User: The target is the regulatory protein RecX from Actinomycetes.

Target sequence: MRGRDVPEEIIERVLDRFGEVGLIDDAAFAQAWVDSRHHGRSLARRALADELRRKGVDAETVDEAVQALDPTQEEATARALIRKRLRATRNVDPQVRFRRIAGTLARKGYPGGLVFRIIREELEAEGADTTALPEEPF

Starting nanobody, numbered sequentially along the chain: QVQLVESGGGLVRPGGSLRLSCAASGSPFIFDSMGWYRQAPGKQRELVARIYIFGFADYADSVKGRFTISRDNAKNAVYLQMNSLKPEDTAVYYCNAEENGGGLKSYWGQGTQVTVSS

In silico complex, binder last:
């Protein structure tokens, strides 16, 4: 279904309709949903699982579908989002900046430890001061 | 084995306050998020508030400004201060905790009843 000649937003609308009326089996629906929402909305596994459960997909099918998402791909998506947000917030107070970015990623389902690690890595790579970051909680 | 135990529920008049507490036992780690869901009879379970490891909190619109979530990572505990309670807040409140997100593992308490009535 995800095709070279179909815009992602159209795919999302079609999947929403199929989920509403139950036109395809739950496993195929769940896998298509995960792929569409990760690539189209940058959702991580927790958020994808939450959406699938709200669509009525059973827990085992949800778990299988979200586990198919490659953790390396999930991390790469998180890093791209964080880089964008860091560029957009260069002039924001550092603690406010961190909380905004962490909140954005948390709502998309990214683990807090992963988000903290990526923010630290990206700031260090640019030579930025990281002493204003909160202490790692672990 | 991780167990979540809620406390602090009860009967209160409209406009009153309650503080819910939830402590996790058997966990060797700090959860990525902890929160509260509620379920009224005949309705689906809904998120009330969630607090993440760095202190960011998310609230249902219906409770914003009245409820405050907090967590104590050292005690592996989460709290919900509920002020200005309304009859529509009557529900069973469930504690929820999510493991470091790579595993997608979540845990639920057995629930504590909150009743707001005259």
């Amino acid at each position: 279904m995800r095709g070279r000649d179909v815009p992602e937003e159209i795919i999302e609308r079609v999947l929403d309709r199929f989920g509403e009326v139950g036109l395809i089996d739950d496993a195929a629906f769940a896998q298509a949903w995960v792929d569409s929402r990760h690539h189209g909305r940058s959702l991580a596994r927790r958020a994808l699982a939450d959406e699938l459960r709200r669509k009525g997909v059973d827990a085992e099918t949800v778990d299988e579908a979200v586990q198919a998402l490659d953790p390396t791909q999930e991390e790469a998506t998180a890093r791209a989002l964080i880089r964008k947000r860091l560029r957009a917030t260069r002039n924001v107070d550092p603690q406010v900046r961190f909380r905004r970015i962490a909140g954005t990623l948390a709502r998309k389902g990214y683990p807090g430890g992963l988000v903290f690690r990526i923010i630290r890595e990206e700031l260090e790579a640019e030579g930025a001061d990281t002493t204003a970051l909160p202490e790692e909680p672990f | 084995q991780v167990q979540l135990v809620e406390s602090g529920g009860g009967l209160v008049r409209p406009g009153g306050s309650l503080r819910l507490s939830c402590a996790a036992s058997g966990s060797p780690f700090i959860f990525d998020s902890m929160g509260w869901y509620r379920q009224a009879p005949g309705k689906q379970r809904e998120l009330v508030a969630r607090i993440y490891i760095f202190g960011f909190a998310d609230y249902a619109d219906s409770v914003k400004g009245r409820f405050t979530i907090s967590r104590d990572n050292a005690k592996n505990a989460v709290y919900l201060q509920m002020n200005s309670l309304k009859p529509e807040d009557t529900a069973v409140y469930y504690c929820n905790a999510e493991e470091n997100g790579g595993g997608l593992k979540s845990y639920w308490g057995q629930g504590t009843q909150v009743t707001v009535s005259s």

Advisor: Every structure and binding outcome here comes from computation rather than measurement.

User: Does binding rise after R50→D in the binder?

Advisor: No, it is predicted to fall sharply. Binder R50, in CDR2, sits near the like-charged target R46, so an acid might seem a better partner. Yet with aspartate the binder has no reliable placement on the target, leaving no new contacts to explain the loss. The starting design remains the template, the best design so far.

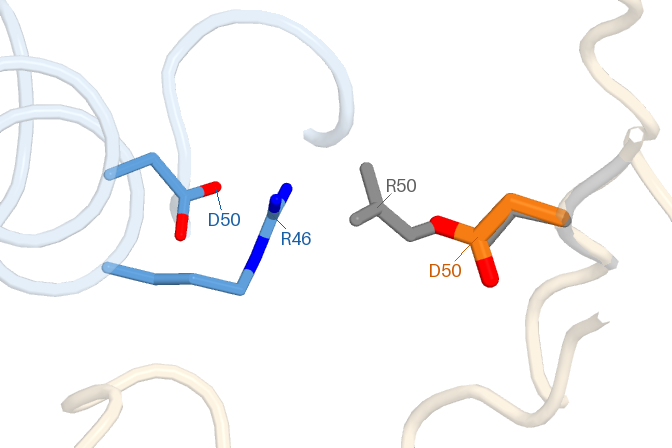
R50→D is overlaid on the template's pose, with the old side chain gray, the new one orange, and target R46 and D50 blue. These views use one predicted model apiece and draw its polar contacts as dashes; the text follows the consensus of the predictions, so the two can differ.

User: What would you expect D58→E + L104→F to do to binding strength, if anything?

Advisor: Probably strengthen it. In CDR3, leucine 104 rests only against target R45, whereas phenylalanine also reaches R46, A49, D63 and V66, and its backbone hydrogen-bonds to Q67. In CDR2, the longer acid at 58 gives up a salt bridge with target R107 and lies near the like-charged target D50.

Elsewhere, binder E98 switches its salt bridge from target R46 to R53, binder Y52 gains a hydrogen bond to target R46, and binder N100 gains one to the backbone of target G109. The ring's broader packing plausibly outweighs the lost bridge, although this variant cannot separate the swaps. Both enter the template.

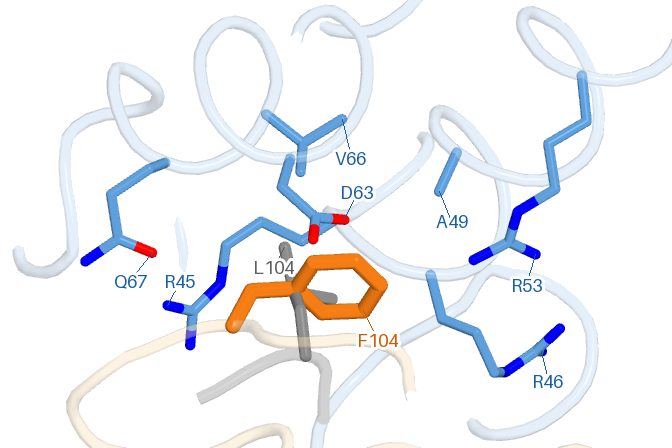
L104→F is shown with target R45, R46, A49, D63, V66 and Q67.

User: How does binding shift, if at all, with N100→Y?

Advisor: It shifts downward in the prediction. Asparagine at this CDR3 position touches target P111 and hydrogen-bonds to the G109 backbone. Tyrosine keeps both, adding packing against target R45 and a bond to the R46 backbone. However, binder F54 loses contact with target F98, and binder G101 loses its backbone bond to target R45. Making room for the ring may cost more elsewhere than it gains locally. The template keeps N100.

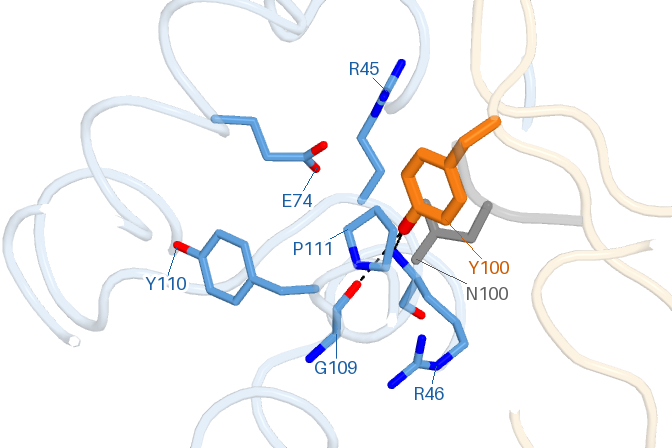
N100→Y is shown with target R45, R46, G109 and P111.

User: Does A57→T + G103→R leave the target bound more firmly than the template does?

Advisor: Yes, more firmly, as modelled. Neither alanine nor threonine at CDR2 position 57 makes a lasting target contact, and arginine at CDR3 position 103 only grazes target R45 and Q67, as glycine does. The contacts do not explain the gain or show which swap supplies it. Both are carried forward.

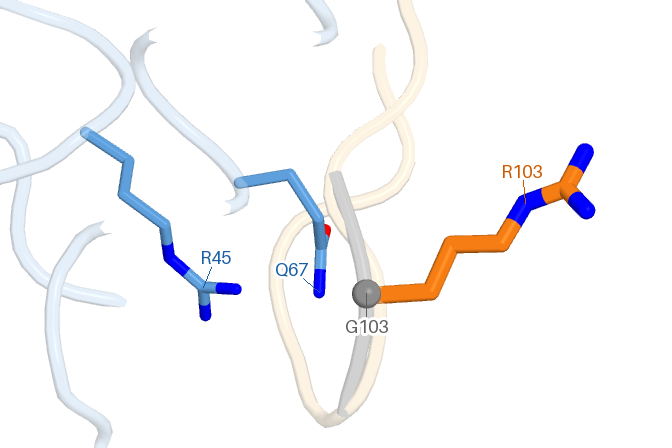
G103→R is shown with target R45 and Q67.

User: Does binding rise after G101→P?

Advisor: No, predicted binding falls. Proline preserves this CDR3 position's backbone hydrogen bond to target R45 and adds contact with P111, but neighbouring binder N100 loses its bond to the backbone of target G109. Proline restricts the backbone far more than glycine and may pull that neighbour out of position. G101 stays.

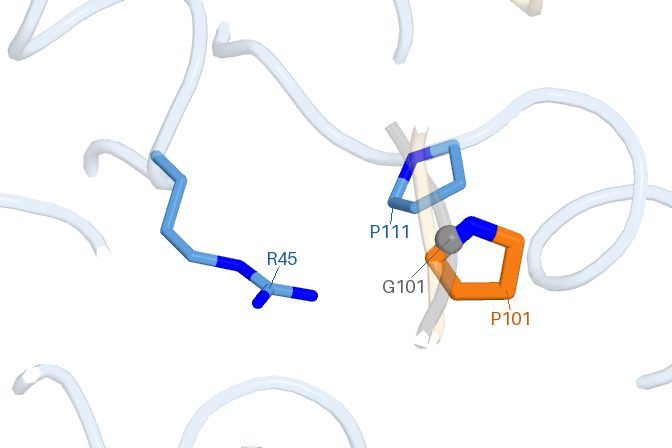
G101→P is shown with target R45 and P111.

User: What would you expect K105→L to do to binding?

Advisor: Probably nothing, as the prediction is about level. Lysine in CDR3 forms a salt bridge with target D63, which leucine only brushes. Binder N100 also loses a hydrogen bond to target R45. These polar contacts may bring little net benefit, as often happens when water competes for them. The template retains K105.

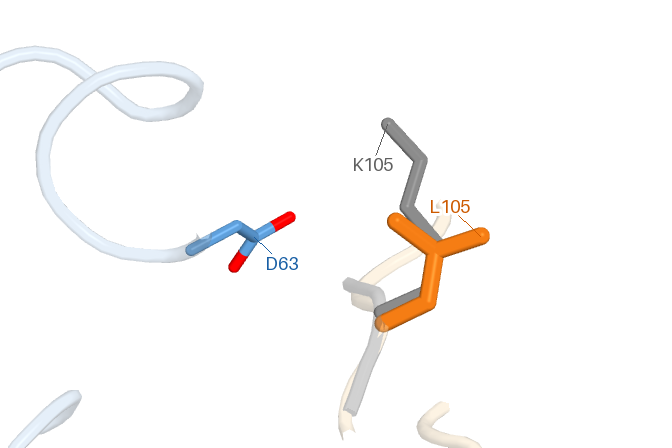
K105→L is shown with target D63.

User: How does binding shift with D32→T + F54→M?

Advisor: It shifts far downward in the prediction. In the template, D32 in CDR1 hydrogen-bonds to the backbone of target G112, while F54 in CDR2 nestles among target F98, G112, F116 and P137. The variant has no dependable bound arrangement. Threonine removes a charged hydrogen-bond acceptor, and methionine replaces a flat ring with a flexible chain at a nonpolar patch. Either or both could be responsible, and neither is kept.

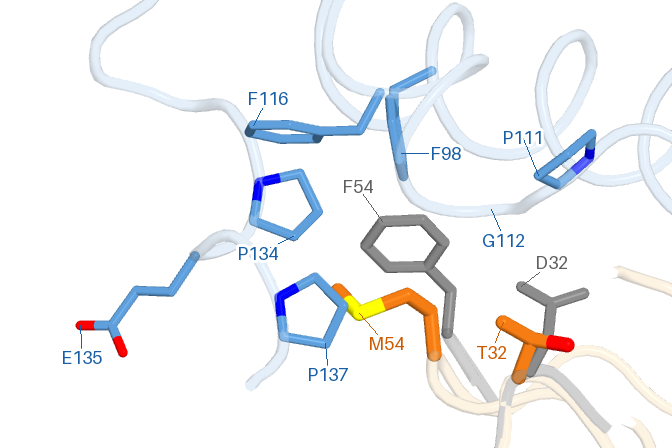
D32→T + F54→M is overlaid on the template's pose beside target F98, P111, G112, F116 and P137.

User: Does R103→G + F104→L leave the target held more firmly?

Advisor: No, much less firmly, according to the prediction. Position 103 loses only glancing contacts with target R45 and Q67. Leucine 104 keeps target R45 but gives up the ring's packing against R46, A49, D63 and V66, along with the backbone bond to Q67.

The polar network also rearranges. Binder D32 and E98 gain salt bridges to target R46, and binder R50 no longer sits near target R53, but binder E98 loses its bridge to R53 and binder N100 its bond to target R45. The contacts point toward position 104, though the loss of arginine may matter too. The template is unchanged.

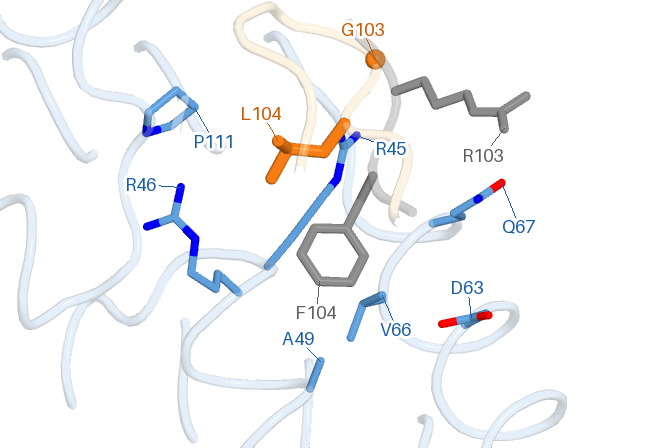
R103→G + F104→L is shown with target R45, R46, A49, D63, V66 and Q67.

User: Does binding rise after F56→N?

Advisor: Yes, it is predicted to rise. Phenylalanine at this CDR2 position lies against target R99, A102 and G103. Asparagine keeps the G103 contact and hydrogen-bonds to the R99 backbone. Binder F54 also gains contact with target P134, although binder S106 loses a hydrogen bond to target D63. A small amide seems to suit this accessible stretch of backbone better than a ring does. N56 joins the template.

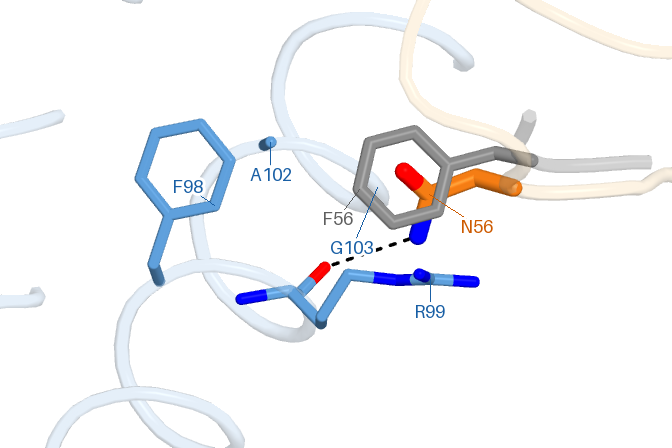
F56→N is shown with target F98, R99, A102 and G103.

User: What would you expect N56→R + G102→L to do to binding?

Advisor: I would expect it to weaken greatly. In the template, N56 bonds to the backbone of target R99 and touches target G103, while the backbone of G102 in CDR3 bonds to target Q67. The variant cannot be placed with confidence, so its contacts are unknown. Arginine brings bulk and positive charge near target R99, and leucine could distort the glycine-rich loop, but their effects cannot be separated. Both swaps are dropped.

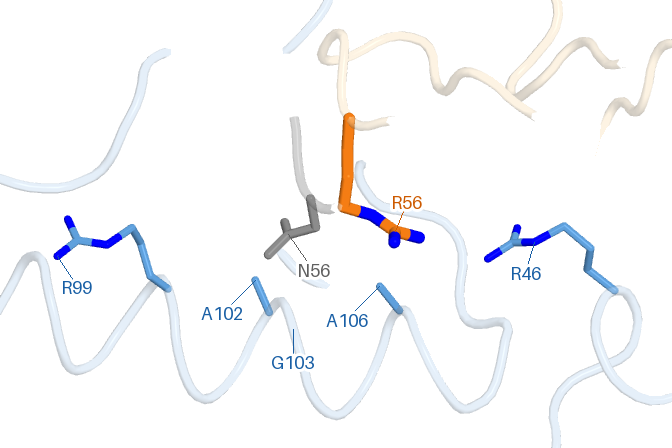
N56→R is shown with target R46, R99, A102, G103 and A106.

User: How does binding shift with D32→Y?

Advisor: Predicted binding shifts steeply downward. The CDR1 aspartate rests against target P111 and hydrogen-bonds to the G112 backbone, whereas tyrosine yields no trustworthy pose. A short carboxylate is well suited to accepting a bond from a backbone amide, and a large ring probably cannot reproduce that geometry. This agrees with the earlier threonine variant, but here position 32 changes alone. D32 stays.

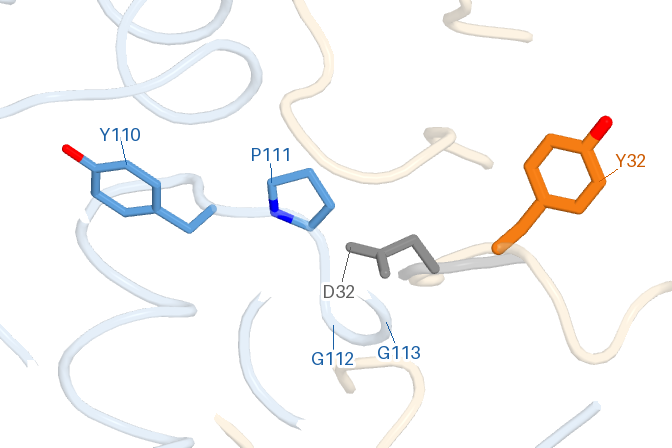
D32→Y is overlaid on the template's pose beside target Y110, P111, G112 and G113.

User: Does E58→D leave the target bound more firmly than the template does?

Advisor: Yes, more firmly in the prediction. Glutamate hardly meets target R107, while the restored aspartate packs against it and forms a salt bridge. The backbone of binder T57 gains a hydrogen bond to the same arginine. Since the charge is unchanged, the shorter reach likely makes the difference. This also suggests that L104→F drove the gain from the earlier pair. D58 returns to the template.

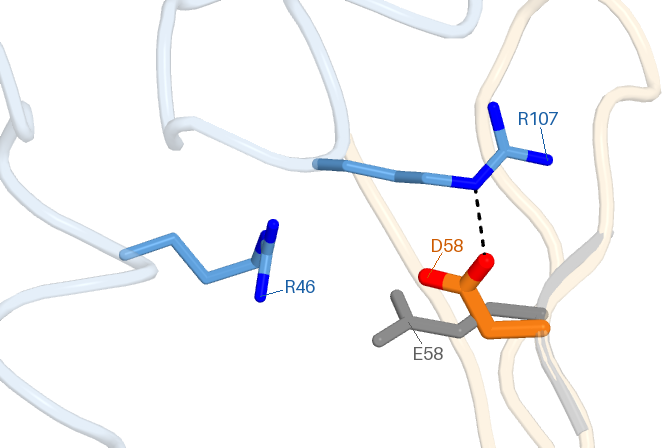
E58→D is shown with target R46 and R107.

User: Does binding rise after N56→P?

Advisor: No, computed binding falls. Proline still touches target G103 but loses asparagine's hydrogen bond to the backbone of target R99. Proline has no hydrogen-bond donor, which supports the idea that this bond gives asparagine its advantage. The template keeps N56.

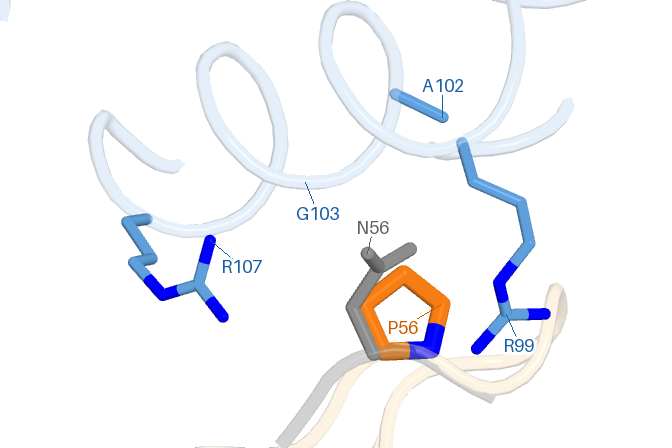
N56→P is shown with target R99, A102, G103 and R107.

User: What would you expect S106→N to do to binding?

Advisor: Probably weaken it, going by the prediction. In the current template, this CDR3 serine hydrogen-bonds to target R53 and D63, and its backbone also bonds to D63. Asparagine only skims those residues. Although also polar, its larger amide apparently does not fit where the compact hydroxyl does. S106 stays.

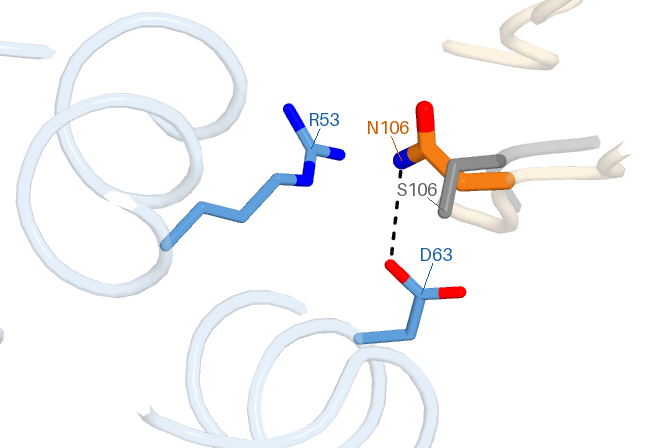
S106→N is shown with target R53 and D63.

User: How does binding shift with F104→V?

Advisor: It shows no clear predicted shift. Valine keeps contact with target R45 and R46 but loses A49, D63, V66 and the backbone bond to Q67. Binder Y37 loses its hydrogen bond to target D50, and binder R50 loses both its packing against target R46 and its closeness to the like-charged target R53.

The contacts do not readily explain why so much can go at no apparent cost. Valine and phenylalanine both reach target R46 while leucine does not, which may matter more than having a ring. The template retains F104.

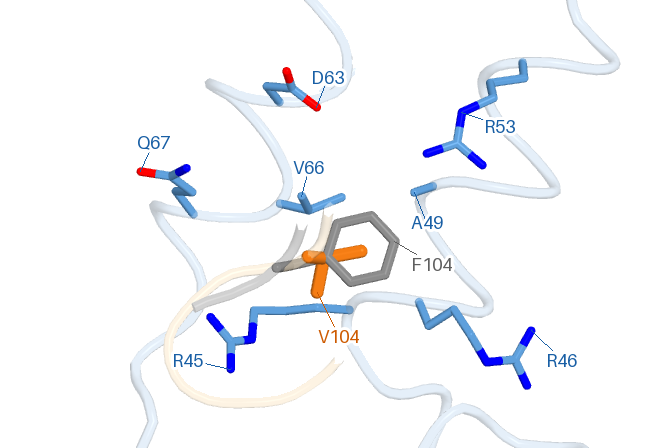
F104→V is shown with target R45, R46, A49, D63, V66 and Q67.

User: Which design is best overall?

Advisor: The template carrying F56→N + A57→T + G103→R + L104→F. It has a confidently modelled interface and is predicted to bind far better than the starting nanobody.

Final sequence: QVQLVESGGGLVRPGGSLRLSCAASGSPFIFDSMGWYRQAPGKQRELVARIYIFGNTDYADSVKGRFTISRDNAKNAVYLQMNSLKPEDTAVYYCNAEENGGRFKSYWGQGTQVTVSS

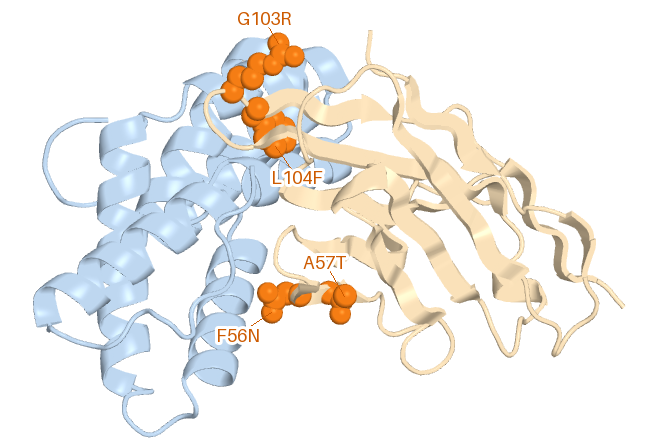
The whole final complex is shown with the target pale blue, the binder pale orange, and side chains that differ from the start as orange spheres.

User: What does this target want from a binder?

Advisor: The predictions favor short polar side chains with the reach to meet specific partners: aspartate at binder 32 for the backbone of target G112, asparagine at binder 56 for the backbone of target R99, aspartate at binder 58 for target R107, and serine at binder 106 for target R53 and D63.

Nonpolar packing comes from binder F54 against target F98, F116, P134 and P137, although F54 is never changed alone. At binder 104, the predictions favor a hydrophobic side chain touching both target R45 and R46, with valine doing about as well as phenylalanine. Binder T57 and R103 are supported only as a pair, and the salt bridge from binder K105 appears dispensable.

The predictions also favor keeping binder R50, which forms a salt bridge with target D50 in the final model despite the arginines nearby. They argue against reversing that charge, placing tyrosine at binder 32 or 100, introducing proline at 56 or 101, and lengthening the side chains at 58 or 106.